Side-chain changes in a minibinder against a phasin

The target was a phasin protein from the Rhizobium/Agrobacterium group: MTEFQDIRIVELSEGESGAAEGPLTTMVLQLSADTPAAWSDAFNETWKGRASVMRRAATACGGTITSACMPYELQSQITEMNKIIAETNAFYRHSVEQAAARQDLELKHLKATLKYD

The starting design was a helical minibinder of 92 residues: SSEEEEKKEFEEYKEEGLEILLEELGNGEDAKLLHEWAFSMLEDFQEKTGVSYKQLTIWAKKAIKDIIKKTKKISKERKKEVAEDVKEQMNE

Modelled complex:
């Protein structure tokens, strides 16, 4: 099965969260699955490109999103992350479907060139 | 009560923080928007978690300083971008 299932935030990882980074606290958000590298790259690029005064740096890698923020900021960060996660899911799903369609076409072309006698 | 005194101090700082942002930022509309966003988050957090107003004031002071620092950083980067655009046009 090559169907991509949408990735979502599942919970705050209590075991990996809580370390101080100066005035900020490390927050690790568990994702519903390990992210493909292309998914993580797209999320990270989009998040970096939408900088604002109140948005903290964040990095998606493997099965987590990591950010350092003040505790009272975390809900707002998750809300914005969900918007970008939805965009990233749509982008990645389209990319996978396009790649599968191209592979099918290439196989059909190969089939048309074969001789069985 | 101590909690009522701490809440009063938070509310006083909330108003003081707006004045600070209006003085430090070059755009009064931006100052009001950022102030509202920061304090709505702080107040929502206090309502949901019951964190002390003493702690909330500490965070509010950090939030004001953080807004000023980040806003000045963005302005500096924009000035750099404009300078690079002018330099590039002059080479035409």

The site comprised a target loop, including Val53, Met54, Arg55 and Arg56, and a stretch where Met70 led into a helix at Pro71 and Tyr72. The binder met this surface with helix 2, through residues from Leu34 to Phe45, and helix 3, through residues from Trp59 to Lys70. All structures and binding outcomes here were computed, not measured. Every change was made to the binder, and each variant was compared with the reference, meaning the best design so far.

Trial 1 made M41V/F45Q in helix 2, where Met41 lay against target Tyr72 and Glu73, and Phe45 against Pro71 and Tyr72. Benchmarked against the starting design, the variant ranked far lower for predicted binding. No reliable bound arrangement emerged. Both changes probably stripped nonpolar cover from Tyr72, though their effects could not be separated.

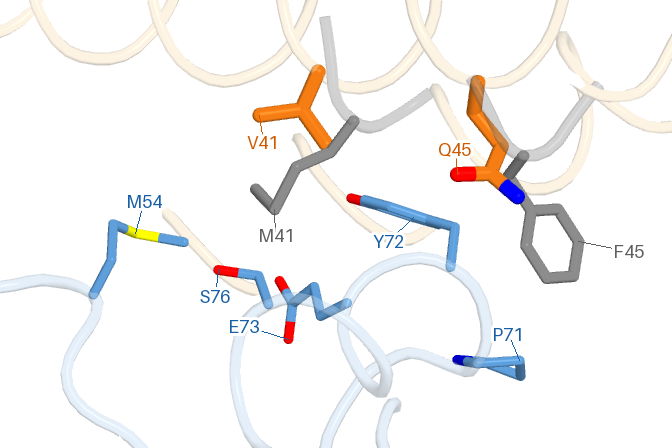
M41V/F45Q near target Pro71, Tyr72 and Glu73, with old side chains gray, new ones orange and target residues blue. The close-ups each come from a single predicted structure, whose polar contacts are dashed; the text counts only contacts that most of the models share.

Trial 2 made W59V/K62F/A63F/K70V in helix 3. Trp59 covered target Pro71 and Tyr72, Lys62 met target Met70, Ala63 grazed Tyr72, and Lys70 hydrogen-bonded to the target backbone at Val53 and Arg55. Judged against the reference, the set conferred greatly diminished predicted binding. The binder could not be placed with confidence. Losing the tryptophan ring, losing the hydrogen bonds or crowding position 63 could each have contributed.

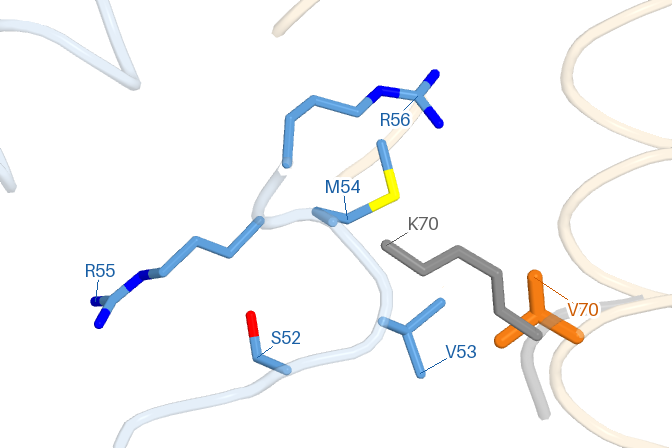
K70V, overlaid on the reference pose, beside target Ser52 to Arg56.

Trial 3, L42K/W59V, replaced two binder residues that contacted target Tyr72 from different helices. The predicted outcome for engagement of the target was a large loss, with no dependable pose. A charge and a shorter side chain probably made poor surroundings for the tyrosine ring.

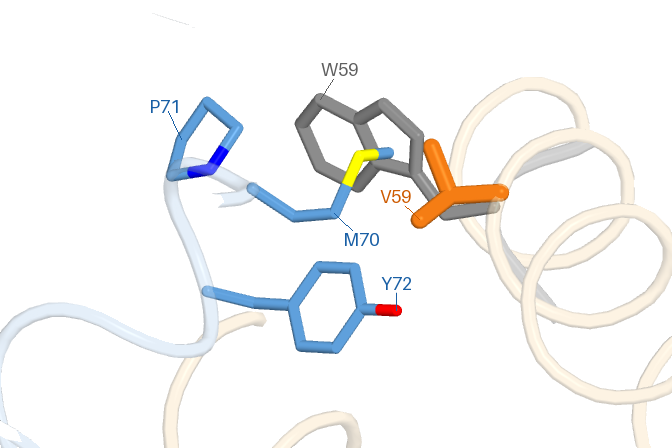
W59V, overlaid on the reference pose, beside target Met70, Pro71 and Tyr72.

Trial 4 made L42Y/A63Q, where Leu42 pressed on target Tyr72 and Ala63 only brushed it. With these changes, the modelled hold on the target loosened sharply, and the binder's position became uncertain. Both replacements were larger, suggesting that space around Tyr72 was limited.

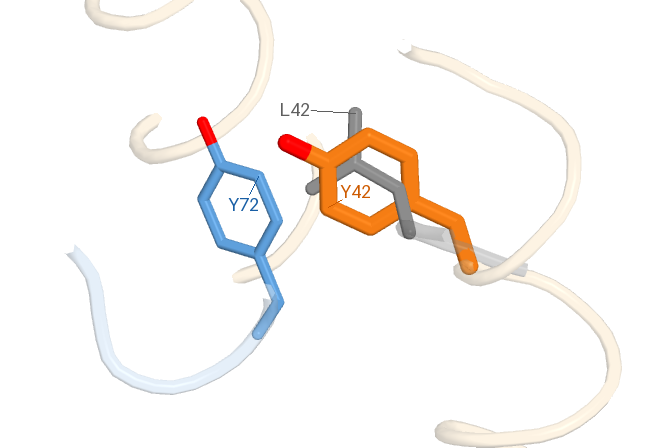
L42Y, overlaid on the reference pose, beside target Tyr72.

Trial 5, W59P/K70Y, altered the tryptophan over target Pro71 and Tyr72 and the lysine bonded to the target loop. Against the reference, the variant ranked far lower for predicted binding and gave no trustworthy complex. Proline lacks a backbone amide hydrogen and may have disturbed helix 3, in addition to the loss of both original side chains.

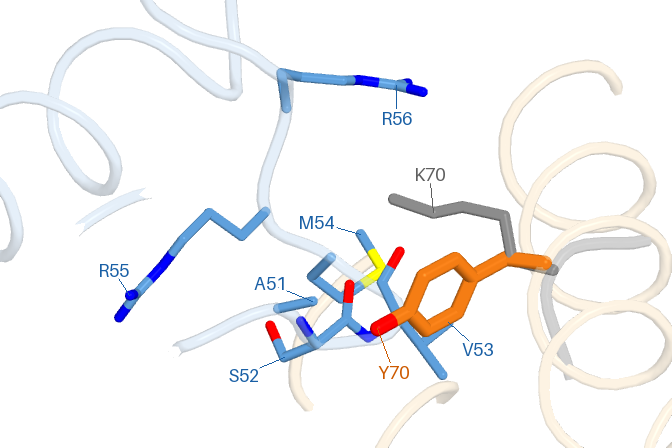
K70Y, overlaid on the reference pose, beside target Ala51 to Arg56.

Trial 6 made M41I alone, at the methionine touching target Tyr72 and Glu73. Judged against the reference, it conferred much weaker predicted binding, without a reliable pose. Hydrophobicity was apparently not enough. Isoleucine, like the valine of trial 1, branches next to the backbone and may not have fitted where flexible methionine did.

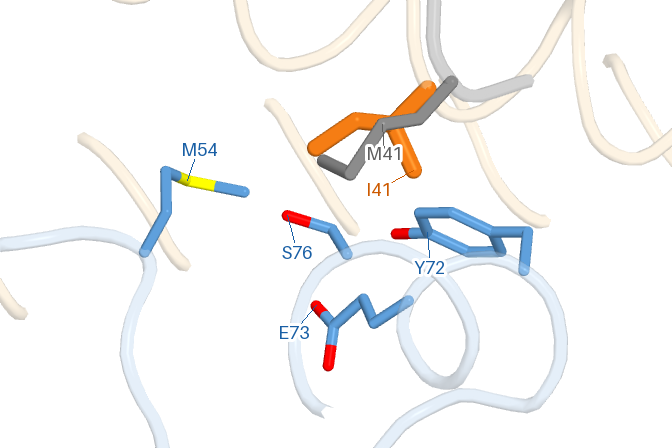
M41I, overlaid on the reference pose, near target Met54, Tyr72 and Glu73.

Trial 7 made L34Y/W37F/A38L/I67V. Leu34 touched target Val53, Trp37 touched target Met54, Ile67 touched both, and Ala38 had no steady partner. The predicted outcome for engagement was an improvement, and the variant became the reference. Tyr34 now met Met54, Phe37 met Met54 and target Ser76, and Leu38 reached target Tyr72. Val67 kept only Val53, and binder Asp66 lost its salt bridge to target Arg56. The added packing by Leu38 was a plausible benefit, but it was not isolated.

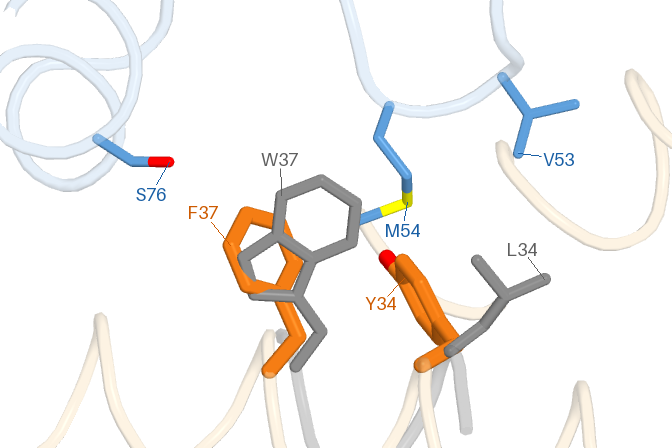
W37F and L34Y beside target Val53, Met54 and Ser76.

Trial 8 made A63E, at the helix 3 alanine that skimmed target Tyr72. With it, the modelled hold loosened greatly, leaving no convincing pose. Glutamate probably forced bulk and charge into a tight nonpolar space, consistent with the earlier variants that enlarged this residue.

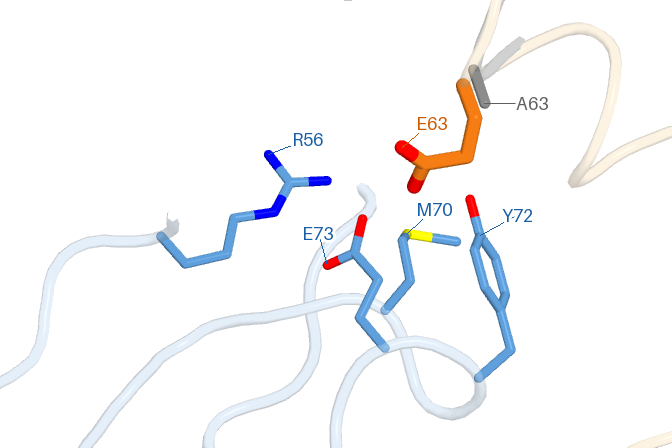
A63E, overlaid on the reference pose, near target Arg56, Met70, Tyr72 and Glu73.

Trial 9 made L42D/V67I/K70R/T71I. Leu42 rested on target Tyr72, while Val67, Lys70 and, marginally, Thr71 touched target Val53. The variant ranked far below the reference for predicted binding and could not be reliably positioned. Burying an aspartate beside Tyr72 was a likely cost, though the other changes could not be excluded.

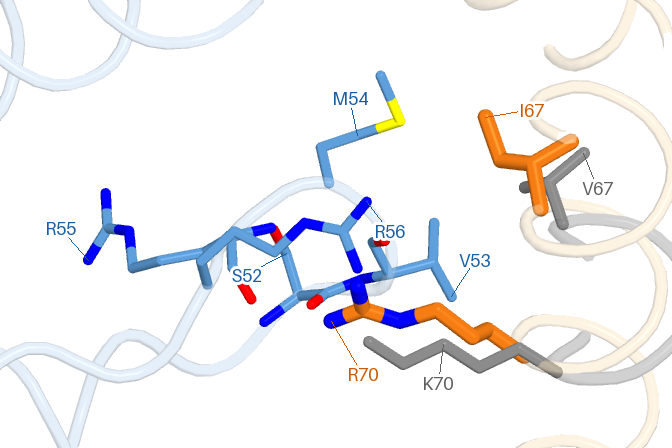
K70R and V67I, overlaid on the reference pose, beside target Ser52 to Arg56.

Trial 10 made V67I alone, at the helix 3 valine against target Val53. Judged against the reference, it conferred improved predicted binding and was carried forward. Ile67 reached both Val53 and Met54 of the target, binder Tyr34 gained contact with Val53, and binder Lys70 hydrogen-bonded to the backbone of target Arg55. The extra carbon probably seated the loop better. This implied that trial 7 had gained despite I67V, and that trial 9 had suffered from its other changes.

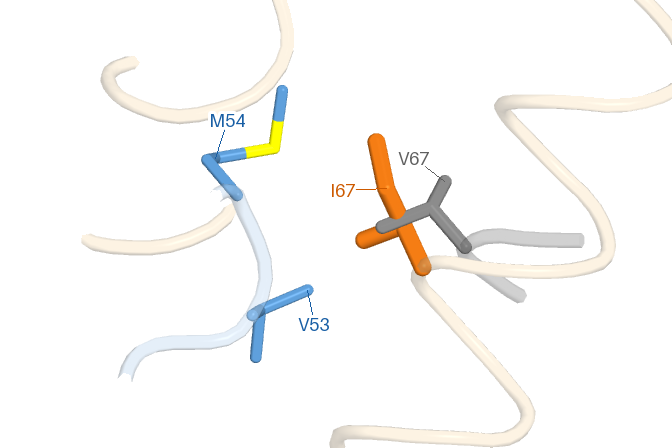
V67I beside target Val53 and Met54.

Trial 11 made I74L/R78Q. Ile74, in the loop after helix 3, scarcely reached target Val53, and Arg78 in helix 4 had no lasting contact. The predicted outcome was an improvement, and both changes entered the reference. Leu74 brushed target Ala51 and Val53, and Gln78 settled on Ala51. Binder Val82 gained target Ala51 and Ser52, and Trp59 gained target Pro71, while Met41 lost target Glu73. The pair may have let helix 4 approach the target loop more closely.

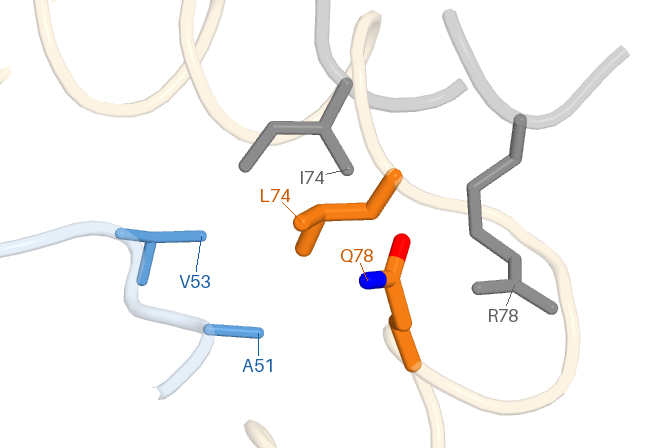
I74L/R78Q beside target Ala51 and Val53.

Trial 12 made L38V/W59L, where Leu38 touched target Tyr72 and Trp59 spanned target Met70, Pro71 and Tyr72. With these changes, the modelled hold loosened markedly. Val38 met target Met54 in place of Tyr72, Leu59 retained only Tyr72, and binder Asp66 lay near the like charge of target Glu73. The smaller side chains probably left this patch underpacked.

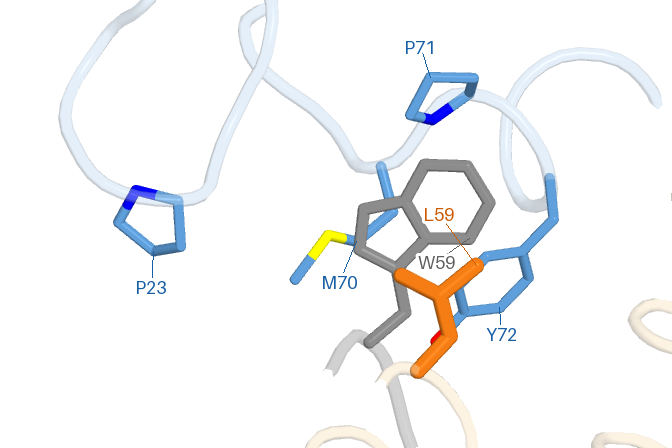
W59L near target Pro23, Met70, Pro71 and Tyr72.

Trial 13 made T71W/Q89R. Thr71 grazed target Val53, and Gln89 in helix 4 lay against target Glu80. Benchmarked against the reference, the variant ranked about equally for predicted binding and was not kept. Trp71 leaned on Val53, while Arg89 formed a salt bridge with Glu80 and a hydrogen bond to target Ser76. The added contacts did not explain the level result.

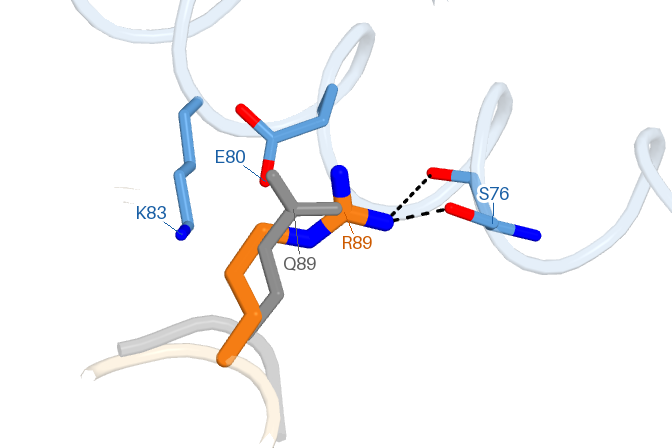
Q89R beside target Ser76, Glu80 and Lys83.

Trial 14 made Y34M/L74V/Q78R/E92L. Tyr34 covered target Val53 and Met54, Leu74 brushed target Ala51 and Val53, Gln78 met Ala51, and terminal Glu92 paired with target Lys83 while lying near Glu80. Judged against the reference, the set conferred diminished predicted binding. Met34 only skimmed Met54, the other new residues had no steady partners, and binder Val82 left target Ala51 and Ser52. Thinner packing on the loop and the missing salt bridge may both have mattered.

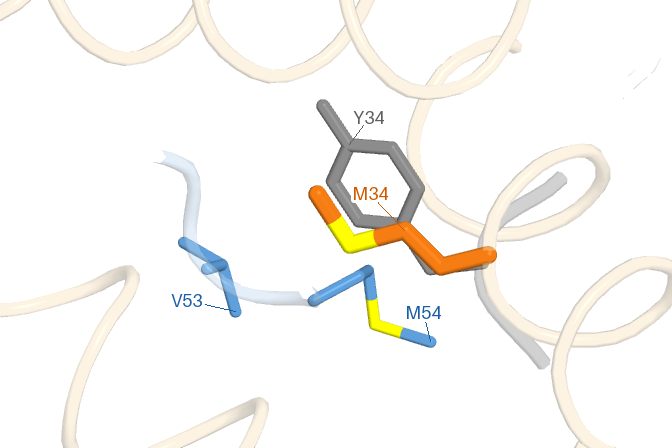
Y34M beside target Val53 and Met54.

Trial 15 made D44N/K62F/K70N/T71Y. Asp44 had no steady contact, Lys62 touched target Pro23 and Met70, Lys70 met target Val53 and the Arg55 backbone, and Thr71 grazed Val53. The predicted outcome for engagement was essentially no change, so the reference stood. Phe62 kept the same packing partners, Asn70 hydrogen-bonded to the Val53 backbone, and Tyr71 rested on Val53, while binder Tyr34 lost target Met54. Gains and losses may have balanced.

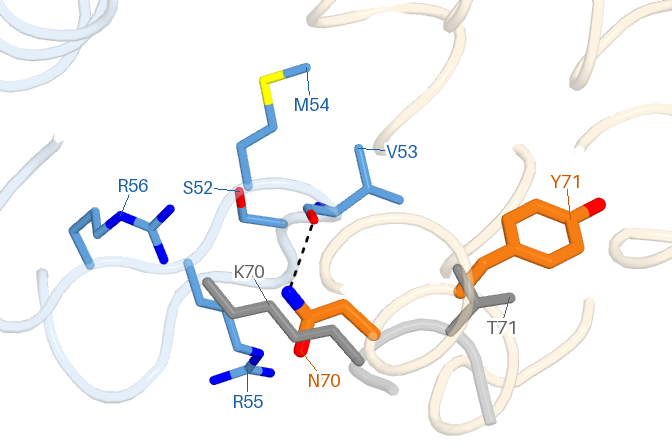
K70N and T71Y beside target Ser52 to Arg56.

Trial 16 made L22K/F45Y/K70N/Q78E. Leu22 in helix 1 had no steady contact, Phe45 covered target Pro71 and Tyr72, Lys70 bonded to the target loop, and Gln78 met target Ala51. With this set, the modelled hold was about unchanged, and the reference was retained. Tyr45 and Glu78 kept their predecessors' partners, and Asn70 again bonded to the backbone of target Val53. An aromatic ring at 45 and a hydrogen-bond donor at 70 seemed to preserve the original roles.

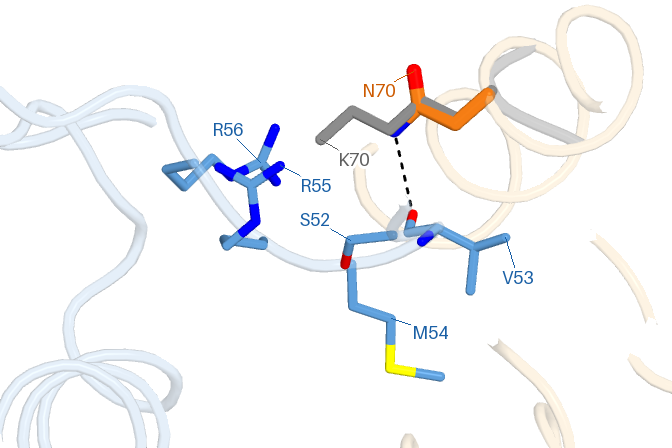
K70N beside target Ser52 to Arg56.

Trial 17 made F45S/D66N. Phe45 lay on target Pro71 and Tyr72, and Asp66 in this reference again formed a salt bridge with target Arg56. The variant ranked far lower than the reference for predicted binding. Ser45 touched only Tyr72, and Asn66 exchanged the salt bridge for a hydrogen bond to the backbone of target Val53. The missing ring, the missing charge or both could have been responsible.

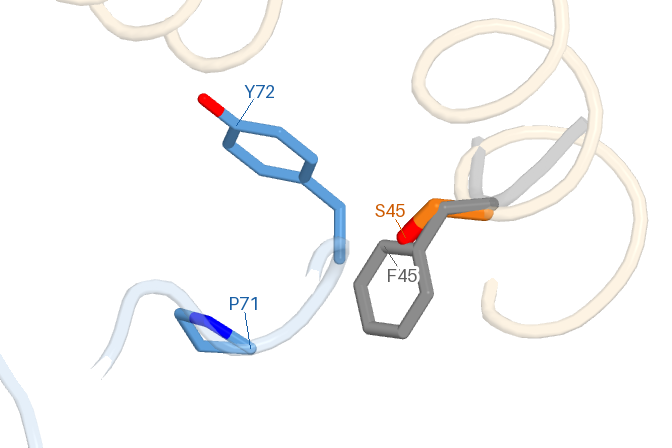
F45S beside target Pro71 and Tyr72.

Trial 18 made D66S alone, at the helix 3 aspartate paired with target Arg56. Judged against the reference, it conferred greatly diminished predicted binding, with no credible pose. The salt bridge may not have been the whole reason, since trial 7 improved without it. The negative charge perhaps also offset binder Lys62 and Lys70, both close to the positive Arg56.

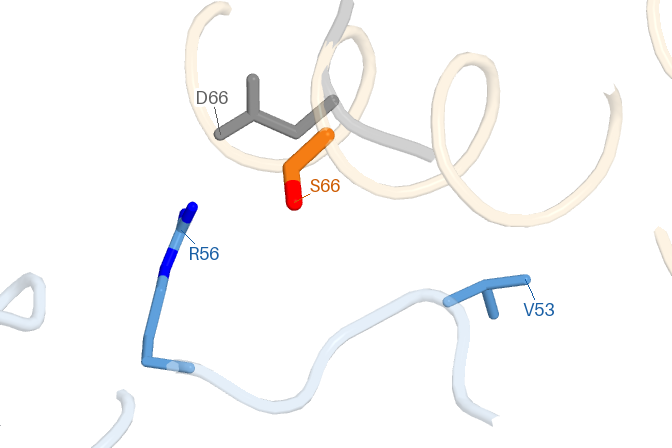
D66S, overlaid on the reference pose, beside target Val53 and Arg56.

Trial 19 made F37T/M41W/F45Y/K70M. Phe37 touched target Met54, Met41 and Phe45 adjoined target Tyr72, and Lys70 bonded to the backbone of target Arg55. The predicted outcome was a large loss, and the bound arrangement was uncertain. Because F45Y had been tolerated in trial 16, likelier causes were the lost ring at 37, crowding at 41 or the lost donor at 70.

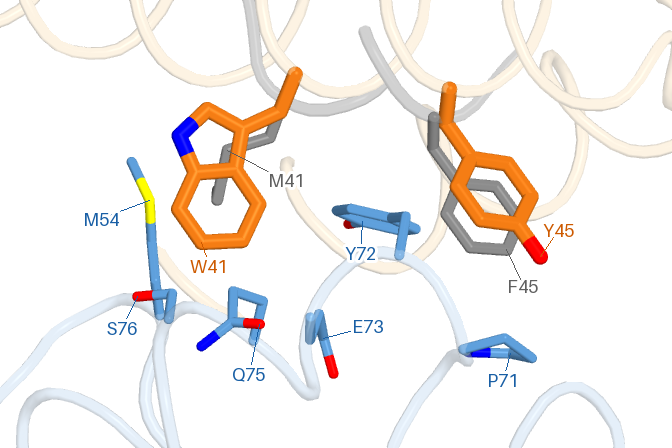
M41W and F45Y, overlaid on the reference pose, near target Met54, Pro71, Tyr72 and Glu73.

The best design overall came from trial 11. It carried L34Y/W37F/A38L/I74L/R78Q and ranked far above the start for predicted binding.

Its sequence was: SSEEEEKKEFEEYKEEGLEILLEELGNGEDAKLYHEFLFSMLEDFQEKTGVSYKQLTIWAKKAIKDIIKKTKKLSKEQKKEVAEDVKEQMNE

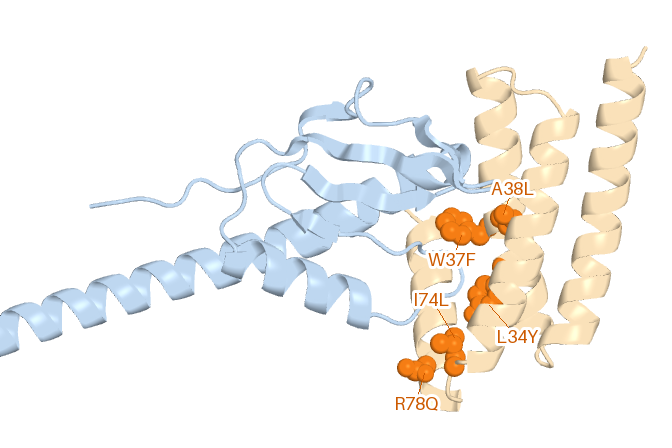
The final complex, with the target pale blue, the binder pale orange and side chains that differ from the start as orange spheres.

The predictions favored a close nonpolar enclosure of target Pro71 and Tyr72, built from binder Leu38, flexible Met41, Leu42, an aromatic ring at 45 and Trp59, with a small alanine at 63. Along the target loop, they favored isoleucine over valine at 67 and a negative Asp66 facing target Arg56, and accepted lysine or asparagine at 70 as a donor to the backbone. Aromatic residues at 34 and 37 near target Met54, and Leu74 with Gln78 near target Ala51, were favored as parts of groups. Only the preferences at 41, 63, 66 and 67 rested on single changes.

Added contacts at binder positions 71 and 89 brought no predicted gain. The predictions argued against putting charge beside target Tyr72, shrinking the rings at 45 and 59, branching position 41 near the backbone, enlarging position 63 and removing the charge at 66.